Scientist: What catches my eye on this target is an arginine on a β-strand, with a glutamate two residues further along: opposite charges, side by side, in the middle of the surface the antibody covers. The target is the (S)-ureidoglycine aminohydrolase cupin domain-containing protein from Aureimonas, perhaps one domain of it. These are the sequences, with residues counted straight along each chain.

Target: MTMPIFNISDDIDLTPAMPAQGREGGSYRRQIWQDSTENGTIIAVWKAESGIYNYPGRDLEETFVVVEGEAIYSQADETPVTIGPGTIVSIAKGVPSRLEILSPFRKLATVIPKP

Starting antibody, heavy and light variable domains: VH: EVQLQESGPSLVKPSQTLSLTCSVTGDSITSDFWSWIRKFPGNKLEYMGYITRKGSTYYHPSLKSRISITRDTSKNQHYLQLSSVTTEDTATYYCANKHLQYWGEGTLVTVSA VL: DIVLTQSPATLSVTPGDSVSLSCRASQSVYRYLHWYQQKSHESPRLLIKYADQLVSGIPSRFSGSGSGTDFTLSINSVETEDFGMYFCQQDWDLPSTFGGGTKLEIK

Folding the sequences together gives this model.
Amino acid sequence: MTMPIFNISDDIDLTPAMPAQGREGGSYRRQIWQDSTENGTIIAVWKAESGIYNYPGRDLEETFVVVEGEAIYSQADETPVTIGPGTIVSIAKGVPSRLEILSPFRKLATVIPKP
Amino acid sequence: EVQLQESGPSLVKPSQTLSLTCSVTGDSITSDFWSWIRKFPGNKLEYMGYITRKGSTYYHPSLKSRISITRDTSKNQHYLQLSSVTTEDTATYYCANKHLQYWGEGTLVTVSA
Amino acid sequence: DIVLTQSPATLSVTPGDSVSLSCRASQSVYRYLHWYQQKSHESPRLLIKYADQLVSGIPSRFSGSGSGTDFTLSINSVETEDFGMYFCQQDWDLPSTFGGGTKLEIK
């Protein structure tokens, strides 16, 4: 079994760009590795420009750590908090979330699609 | 601490461009997003738009064809330009940060022939 | 655009009274609802952020509650310096919008 080795600081191409709400620019998610077993665990890096990124409840679980940048973050109807480098977030299946990205932002995510 | 001060003409003629300056002290304008808000007669507030830390902009859709928000990081100032004004643009104009924690004093701009 | 409807338009009270001001959103803004005070000849002042978080330096007689579409600003024992306009604002979705305001006046 071989897992690609990536540096979190590697440049990530945002092609195609996904615009932030109300402006140009966007985000990119680069899948680093996916387990071929039934769970299909994904390791990915997400990079984003400033903007608002709203996510509905998804049929997946995600844990991420912020490695660069700041954001205002909330899940469902929880009180928003500011997150930054070193913050670890766990998102349960079906839970909507919102990221308001305040500066150039990167997170490392572990995603379990289809629990 | 962080202070904002609007400046510019208080009277503008219809069809001209309204130009305002916001001077920021106590923080660098590259450390936050900066916005313009206006308050019409009758206490109606409108969030006009903002400029991000990297200089990208967001504009209220109804203003998108007439508005420009810019900045000069060396002067620690950001600017509002609103073209083709009418009497309906008469309002008190405020500069603020994006999340409206810091507000300027506001400046009344009257559009009149 | 998300429309915020504030009620009442005017609220006349005697200092010492406790009051509640209402803000209703045309669709859910979750907790992204903020309250401002604006006194005559002054700039707006942020009182409450994210529905119920009291801003540092704001007197504890102010409080906020609600989420989703229905929000309330409460003032326990109104003081003379509290008279003025109160606005709610949502920044859940763009464009950010304000309510029409509630005037809190003496009497």

Colleague: Those two are target Arg98 and target Glu100. In the starting model, light Tyr32 and light Trp92 both pack on Arg98, and heavy Lys98 forms a salt bridge with Glu100. Keep in mind that every structure and every verdict here is a computer prediction, and no experiment stands behind any of them.

Scientist: Then start with light Tyr32Asp, in CDR-L1. It swaps an aromatic ring for a short acid.

Colleague: This variant scores far below the starting design, which stays the current lead. Light Tyr32 hydrogen-bonds to target Ser74 and Arg98 and packs on both, as well as on Pro80. With Asp32 the model can't settle on a reliable placement, so there are no new contacts to read. A likely reason is that aspartate is too small, and lacks the ring, to replace that packing. Its negative charge near Arg98 doesn't appear to compensate.

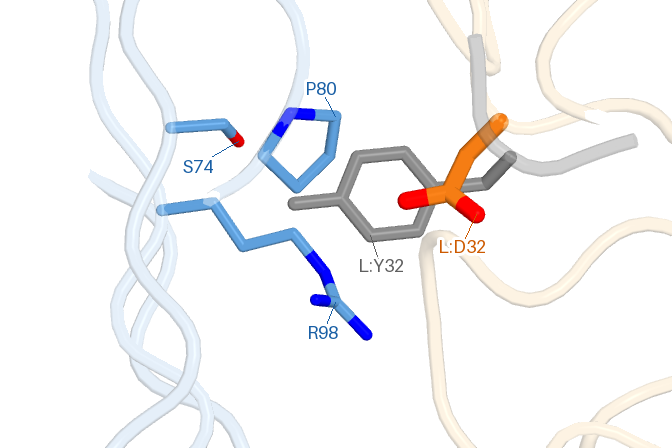
Close-up of light Tyr32Asp, with the old side chain in gray, the new one in orange, and target Ser74, Pro80 and Arg98 in blue. The close-ups each come from a single predicted structure, whose polar contacts are dashed; the text counts only contacts that most of the models share.

Scientist: Next is heavy Lys98Arg, in CDR-H3. One positive side chain replaces another.

Colleague: Predicted binding is stronger, and the edit is carried forward, so heavy Arg98 belongs to the current lead. Both residues form the salt bridge with target Glu100. The arginine also sits near target Arg98, a like charge that would normally count against it. Perhaps its broader charged group suits the glutamate better and outweighs that cost. Elsewhere, light Asp93 picks up a hydrogen bond to target Asn54, while light Tyr32 loses its hydrogen bond to Arg98 and light Ser67 loses one to Asp77.

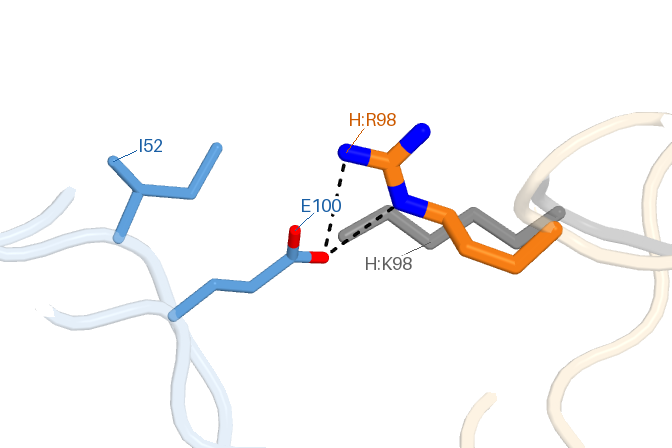
Close-up of heavy Lys98Arg, with target Ile52 and Glu100.

Scientist: Now three edits together: heavy Arg98Ser + light Arg31Gln + light Tyr32Phe. Two charges go, and a tyrosine loses only its hydroxyl.

Colleague: The combination is computed to be strongly unfavorable, and the current lead stands. In the lead, heavy Arg98 holds target Glu100, light Arg31 hydrogen-bonds to the backbone of Asp77 and packs on Asp77 and Glu78, and light Tyr32 hydrogen-bonds to Ser74 while packing on Ser74, Pro80 and Arg98. No dependable pose emerges for the variant. Losing two positive charges near target acids may contribute, but this variant can't say which edit does the damage.

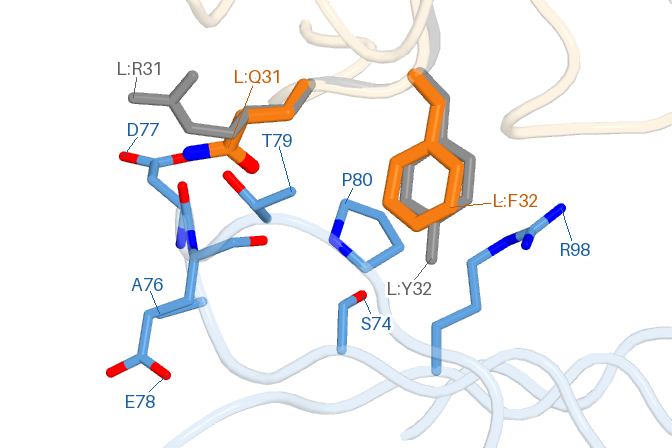
Close-up of light Arg31Gln and light Tyr32Phe, laid onto the earlier design's pose, with target Ser74, Ala76, Asp77, Glu78, Thr79, Pro80 and Arg98.

Scientist: Another triple: heavy Phe33Ser in CDR-H1 + light Gln53Ser in CDR-L2 + light Trp92Glu in CDR-L3.

Colleague: It comes out about level with the current lead, which is kept. That is surprising from the contacts alone. Heavy Phe33 packs on target Ser50 and Leu102, and Ser33 has no lasting contact. Light Ser53 only grazes Thr79, where Gln53 packs. Light Trp92 packs on Asn54 and Arg98, whereas Glu92 keeps just the hydrogen bond from its backbone to Arg98. Light Tyr32 regains a hydrogen bond to Arg98, which may offset some of the loss, but the separate effects can't be untangled.

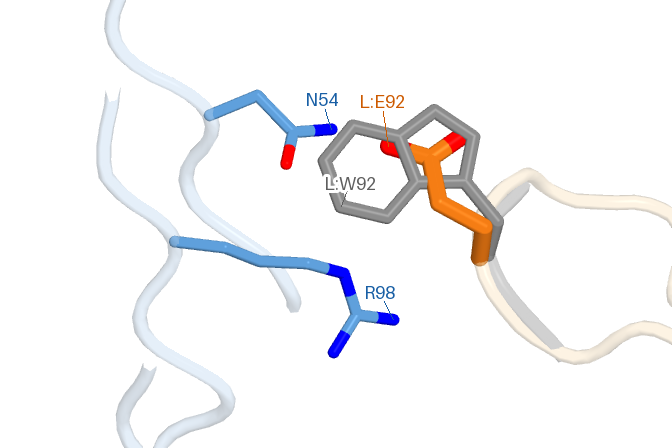
Close-up of light Trp92Glu, with target Asn54 and Arg98.

Scientist: What does light Tyr30Arg do, at the tip of CDR-L1?

Colleague: Little changes: the variant is predicted to bind about as well as the current lead, so the lead stays. Light Tyr30 packs on target Ala76. Arg30 instead hydrogen-bonds to the backbone of Ala76 and packs on Pro96, while light Asp93 loses its hydrogen bond to Asn54. One modest set of contacts seems to be traded for another.

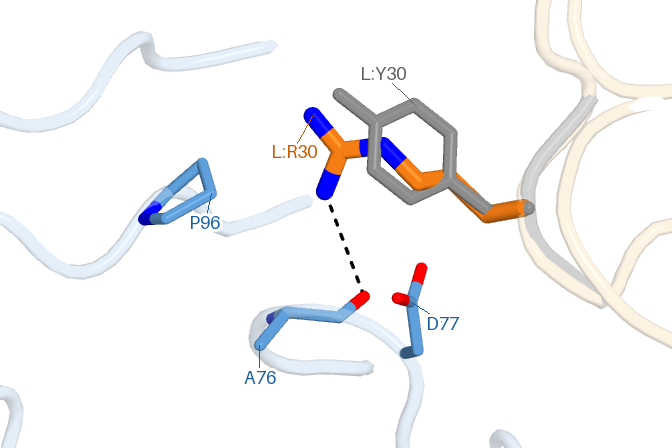
Close-up of light Tyr30Arg, with target Ala76, Asp77 and Pro96.

Scientist: Back to light 32, with light Tyr32Glu. This acid is longer than aspartate.

Colleague: The edit is predicted to impair binding severely, and the current lead is unchanged. Tyr32's hydrogen bond to target Ser74 and its packing on Ser74, Pro80 and Arg98 have no trustworthy replacement, because the variant's pose is unresolved. The extra length doesn't rescue an acid here, which suggests that the missing ring matters more than reach.

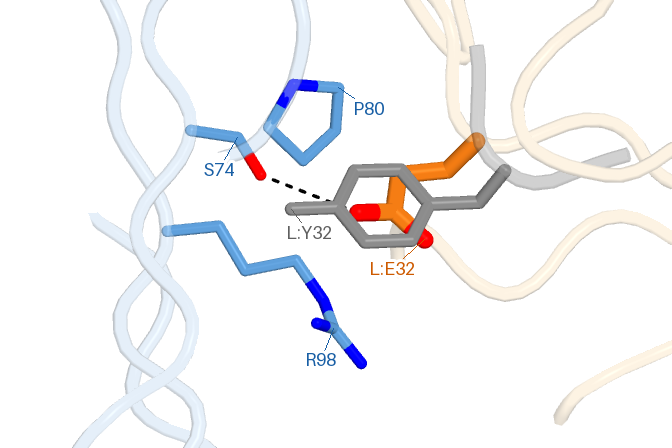
Close-up of light Tyr32Glu, with target Ser74, Pro80 and Arg98.

Scientist: And heavy Arg98Asn, by itself? It is polar but neutral.

Colleague: It scores below the current lead, which therefore remains. Heavy Arg98 forms the salt bridge with target Glu100, and Asn98 makes only slight contact with Glu100 and Leu102. The simplest inference is that a neutral side chain can't replace the charge pairing. Some neighboring contacts go too, including heavy Phe33's packing on Ser50 and light Asp93's hydrogen bond to Asn54.

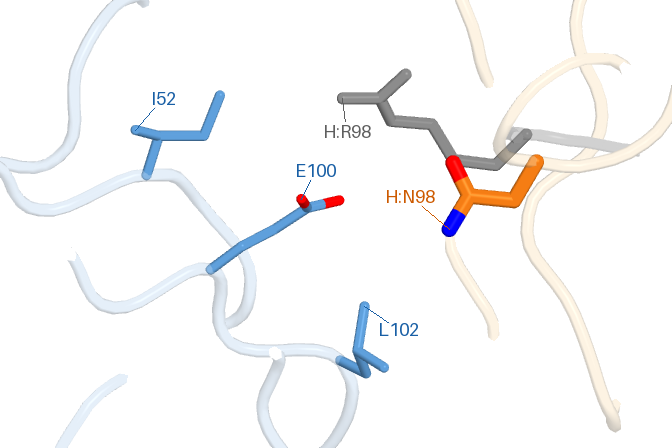
Close-up of heavy Arg98Asn, with target Ile52, Glu100 and Leu102.

Scientist: Next, heavy Arg53Lys in CDR-H2 + light Tyr32Leu + light Leu94Val in CDR-L3.

Colleague: Predicted binding is far weaker, and the current lead holds. In that lead, heavy Arg53 has a salt bridge with target Glu70, light Tyr32 makes its usual contacts with Ser74, Pro80 and Arg98, and light Leu94 packs on Ile52. The model is too unsure of the variant's pose to show what replaces them. Leucine is greasy but has neither ring nor hydroxyl, so light 32 is a plausible culprit, though the three edits aren't separated.

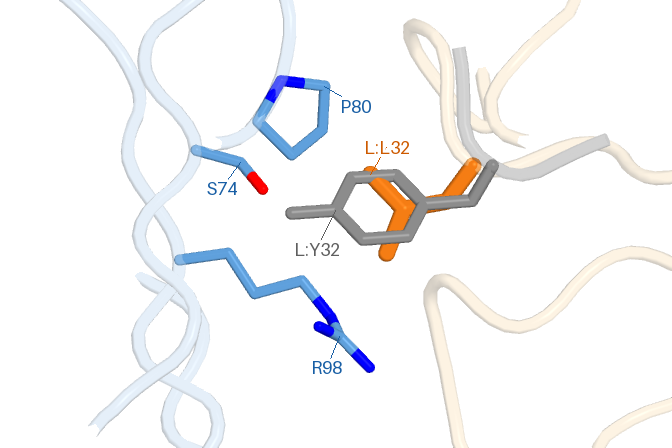
Close-up of light Tyr32Leu, with target Ser74, Pro80 and Arg98.

Scientist: Take light Asp91Gly, in CDR-L3. The side chain disappears altogether.

Colleague: This one scores far below the current lead, so it isn't adopted. Its contacts don't really explain the size of the drop. The hydrogen bond to target Arg98 comes from the backbone of residue 91, and Gly91 keeps it. Asp91 even sits near Glu100, a like charge that glycine removes. Light Asp93 does lose its hydrogen bond to Asn54, but the same loss accompanies light Tyr30Arg, which comes out level. One tentative thought is that removing a negative charge near Arg98 hurts.

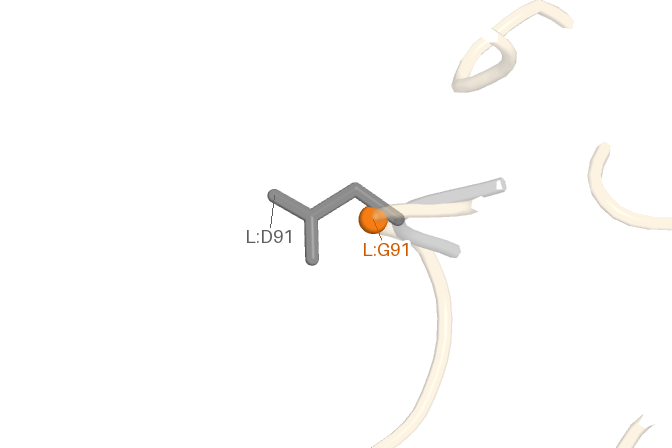
Close-up of light Asp91Gly, where no target residue is close enough to be drawn.

Scientist: Light Gln53Leu, in CDR-L2, turns a polar side chain into a greasy one.

Colleague: There is no real difference in predicted binding, and the current lead stays. Both Gln53 and Leu53 pack on target Thr79. That contact seems to ask little of the side chain's polarity.

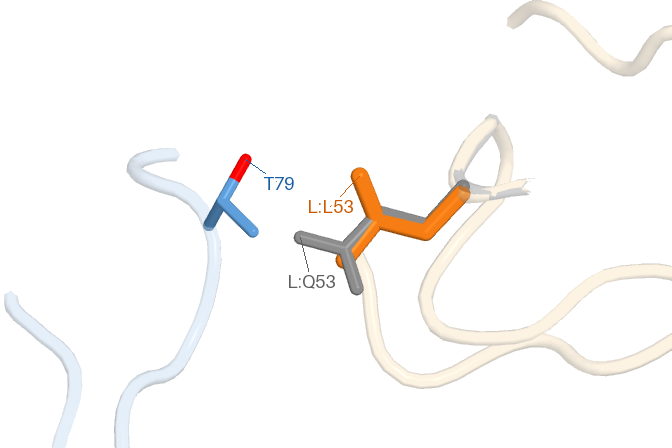
Close-up of light Gln53Leu, with target Thr79.

Scientist: Its neighbor next: light Asp52Asn, which removes a charge.

Colleague: The variant is computed to be neither favorable nor unfavorable, so the current lead is retained. Asp52 has only a marginal contact with target Thr79, and Asn52 has none that lasts. Light Gln53 also stops packing on Thr79. With so little contact at residue 52 to begin with, there is probably little to lose.

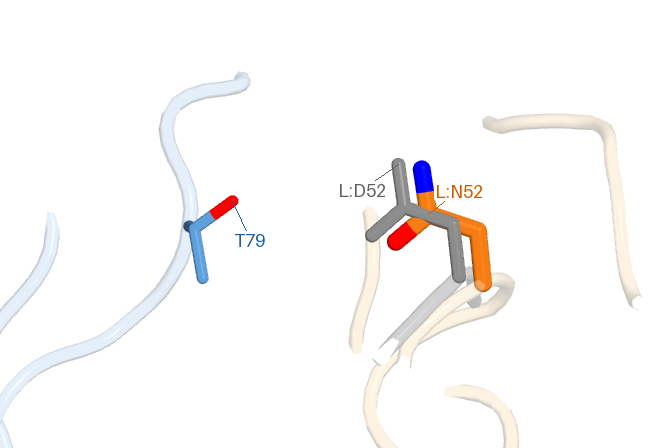
Close-up of light Asp52Asn, with target Thr79.

Scientist: Then light Gln53Tyr, a much larger side chain at 53.

Colleague: It scores on a par with the current lead, which keeps its place. Gln53 packs on target Thr79, yet Tyr53 finds no stable contact of its own. The added aromatic surface apparently gains nothing, and this edge of the interface looks undemanding.

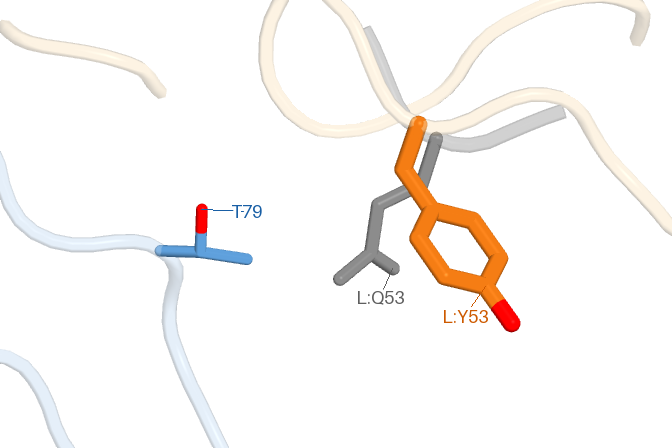
Close-up of light Gln53Tyr, with target Thr79.

Scientist: What about light Arg31Asn on its own, in CDR-L1?

Colleague: It is predicted to diminish binding, and the current lead stands. Arg31 hydrogen-bonds to the backbone of target Asp77 and packs on Asp77 and Glu78. Asn31 hydrogen-bonds to the backbone of both and packs on Pro80, so it is hardly idle. What it lacks is a positive charge beside two acids, which may be why it falls short. Heavy His99 also loses its packing on Ile72.

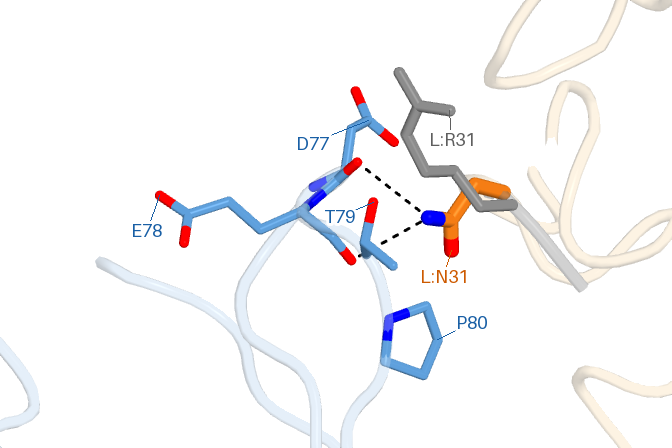
Close-up of light Arg31Asn, with target Asp77, Glu78, Thr79 and Pro80.

Scientist: Heavy Arg53Gln removes a charge too, this time in CDR-H2.

Colleague: Predicted binding barely moves, and the current lead is kept. Heavy Arg53 makes a salt bridge with target Glu70, and Gln53 merely brushes Leu102 and Ser103. Here a salt bridge disappears at no visible cost, unlike the one at heavy 98. Perhaps this pairing contributes little, though the contacts don't say why.

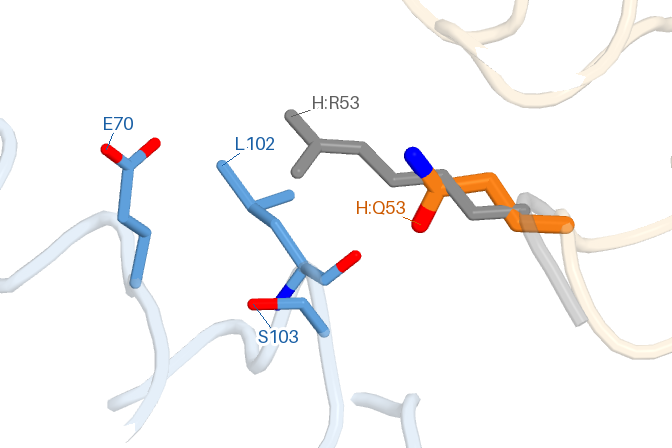
Close-up of heavy Arg53Gln, with target Glu70, Leu102 and Ser103.

Scientist: Light Tyr32Arg puts a positive charge at light 32.

Colleague: The edit is computed to be highly unfavorable, leaving the current lead in place. Tyr32's contacts with target Ser74, Pro80 and Arg98 give way to a pose the model can't pin down. Repulsion from Arg98 is tempting as a reason, but both acids do very badly here as well. Loss of the tyrosine ring covers all three cases better than the sign of the charge.

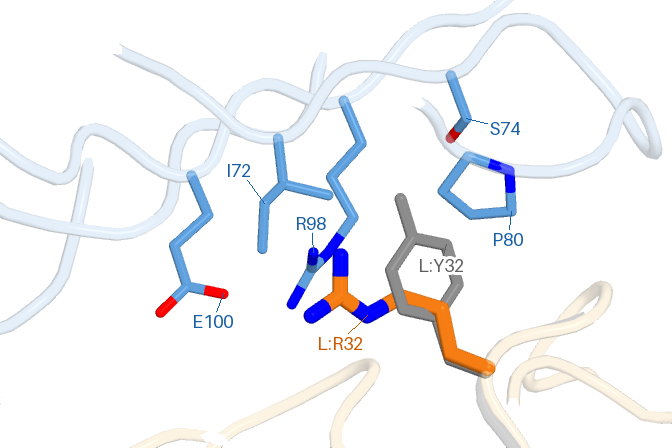
Close-up of light Tyr32Arg, laid onto the earlier design's pose, with target Ile72, Ser74, Pro80, Arg98 and Glu100.

Scientist: Now light Trp92Tyr, in CDR-L3, one aromatic for another.

Colleague: This variant is predicted to improve binding and becomes the current lead. Tyr92 keeps everything Trp92 does: packing on target Asn54 and Arg98, plus the hydrogen bond from its backbone to Arg98. A smaller ring may simply fit more comfortably. Around it, light Leu94 gains packing on Gln21 and light Gln53 loses its packing on Thr79.

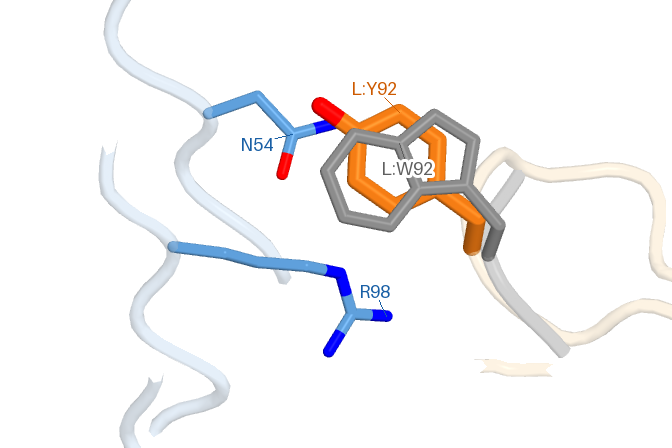
Close-up of light Trp92Tyr, with target Asn54 and Arg98.

Scientist: Three more together: heavy Phe33Tyr + heavy Tyr58Leu + light Tyr32Gly.

Colleague: Together they are predicted to impair binding badly, and the current lead survives. Heavy Phe33 packs on target Ser50 and Leu102, heavy Tyr58 on Gly22, and light Tyr32 on Ser74, Pro80 and Arg98. The variant yields no pose worth interpreting. Glycine strips light 32 of its whole side chain, which fits the earlier losses there, but the heavy-chain edits could also share the blame.

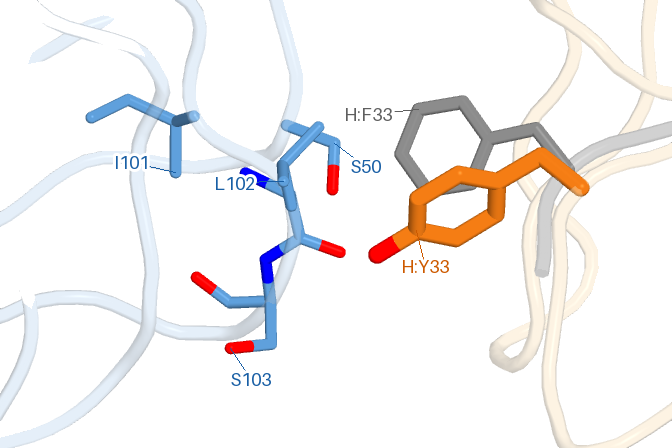
Close-up of heavy Phe33Tyr, laid onto the earlier design's pose, with target Ser50, Ile101, Leu102 and Ser103.

Scientist: And heavy Thr52Asp + heavy Ser56Thr, both in CDR-H2, + light Val55Glu in CDR-L2?

Colleague: The trio scores above the current lead and replaces it. Heavy Thr52 packs on target Ser50, and Asp52 does that and adds a hydrogen bond to it. Heavy Ser56 has a hydrogen bond to Arg23 that Thr56 reduces to a passing touch. Light 55 has no stable contact before or after. The new bond from Asp52 is the only visible gain, but the edits come as a set, so the credit stays shared.

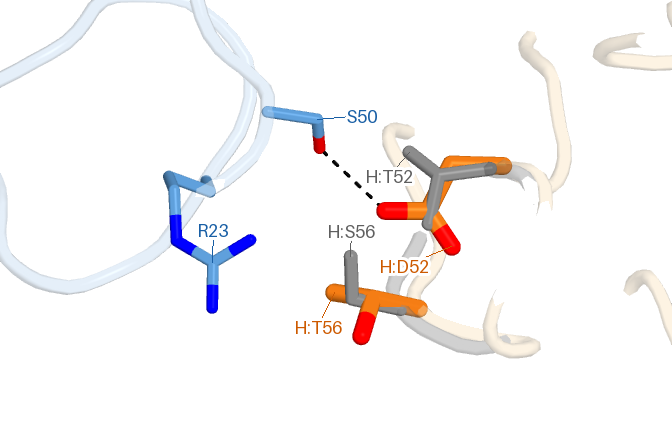
Close-up of heavy Thr52Asp and heavy Ser56Thr, with target Arg23 and Ser50.

Scientist: So where does the design end up?

Colleague: That last variant is the overall best, and it scores far above the starting antibody. It carries heavy Lys98Arg, light Trp92Tyr, heavy Thr52Asp, heavy Ser56Thr and light Val55Glu.

Final antibody: VH: EVQLQESGPSLVKPSQTLSLTCSVTGDSITSDFWSWIRKFPGNKLEYMGYIDRKGTTYYHPSLKSRISITRDTSKNQHYLQLSSVTTEDTATYYCANRHLQYWGEGTLVTVSA VL: DIVLTQSPATLSVTPGDSVSLSCRASQSVYRYLHWYQQKSHESPRLLIKYADQLESGIPSRFSGSGSGTDFTLSINSVETEDFGMYFCQQDYDLPSTFGGGTKLEIK

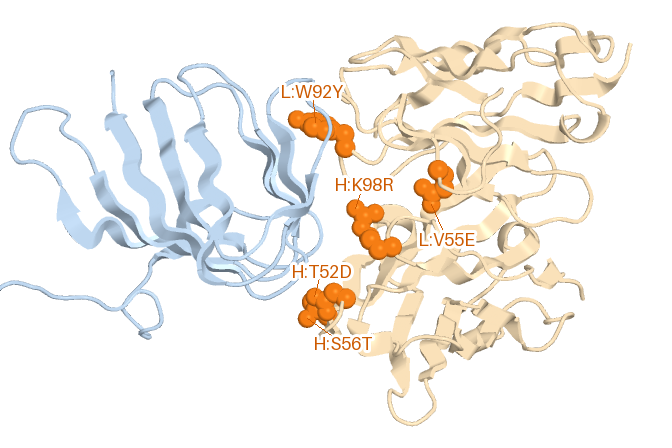
The whole final complex, with the target in pale blue, the antibody in pale orange, and the side chains that differ from the start as orange spheres.

Scientist: What does this target want from a binder, then?

Colleague: The predictions favor an aromatic, hydrogen-bonding side chain at light 32, against target Ser74, Pro80 and Arg98. Tyrosine is the only residue that holds up there: Asp, Glu and Arg each fail alone, while Phe, Leu and Gly fail only in combinations, so their own effects are less certain. Beside it, light 92 favors tyrosine over tryptophan. Glutamate there is tolerated within a triple, so an aromatic looks preferred rather than essential.

Heavy 98 wants a positive charge facing target Glu100, with arginine ahead of lysine and asparagine worse. Light 31 also favors arginine, near target Asp77 and Glu78. Light 91 is best left as aspartate, even though the contacts don't fully show why.

Other positions are forgiving. Light 30, 52 and 53 accept the single edits tried with little change, and so does heavy Arg53Gln, despite its lost salt bridge. Heavy Asp52, next to target Ser50, is promising but untested alone, and heavy Phe33 is never isolated either.

What the predictions advise against is giving up the tyrosine at light 32, neutralizing heavy 98 or light 31, or trimming light 91 to glycine. They also caution against counting contacts as if all were equal: a salt bridge seems to matter at heavy 98 and hardly at all at heavy 53.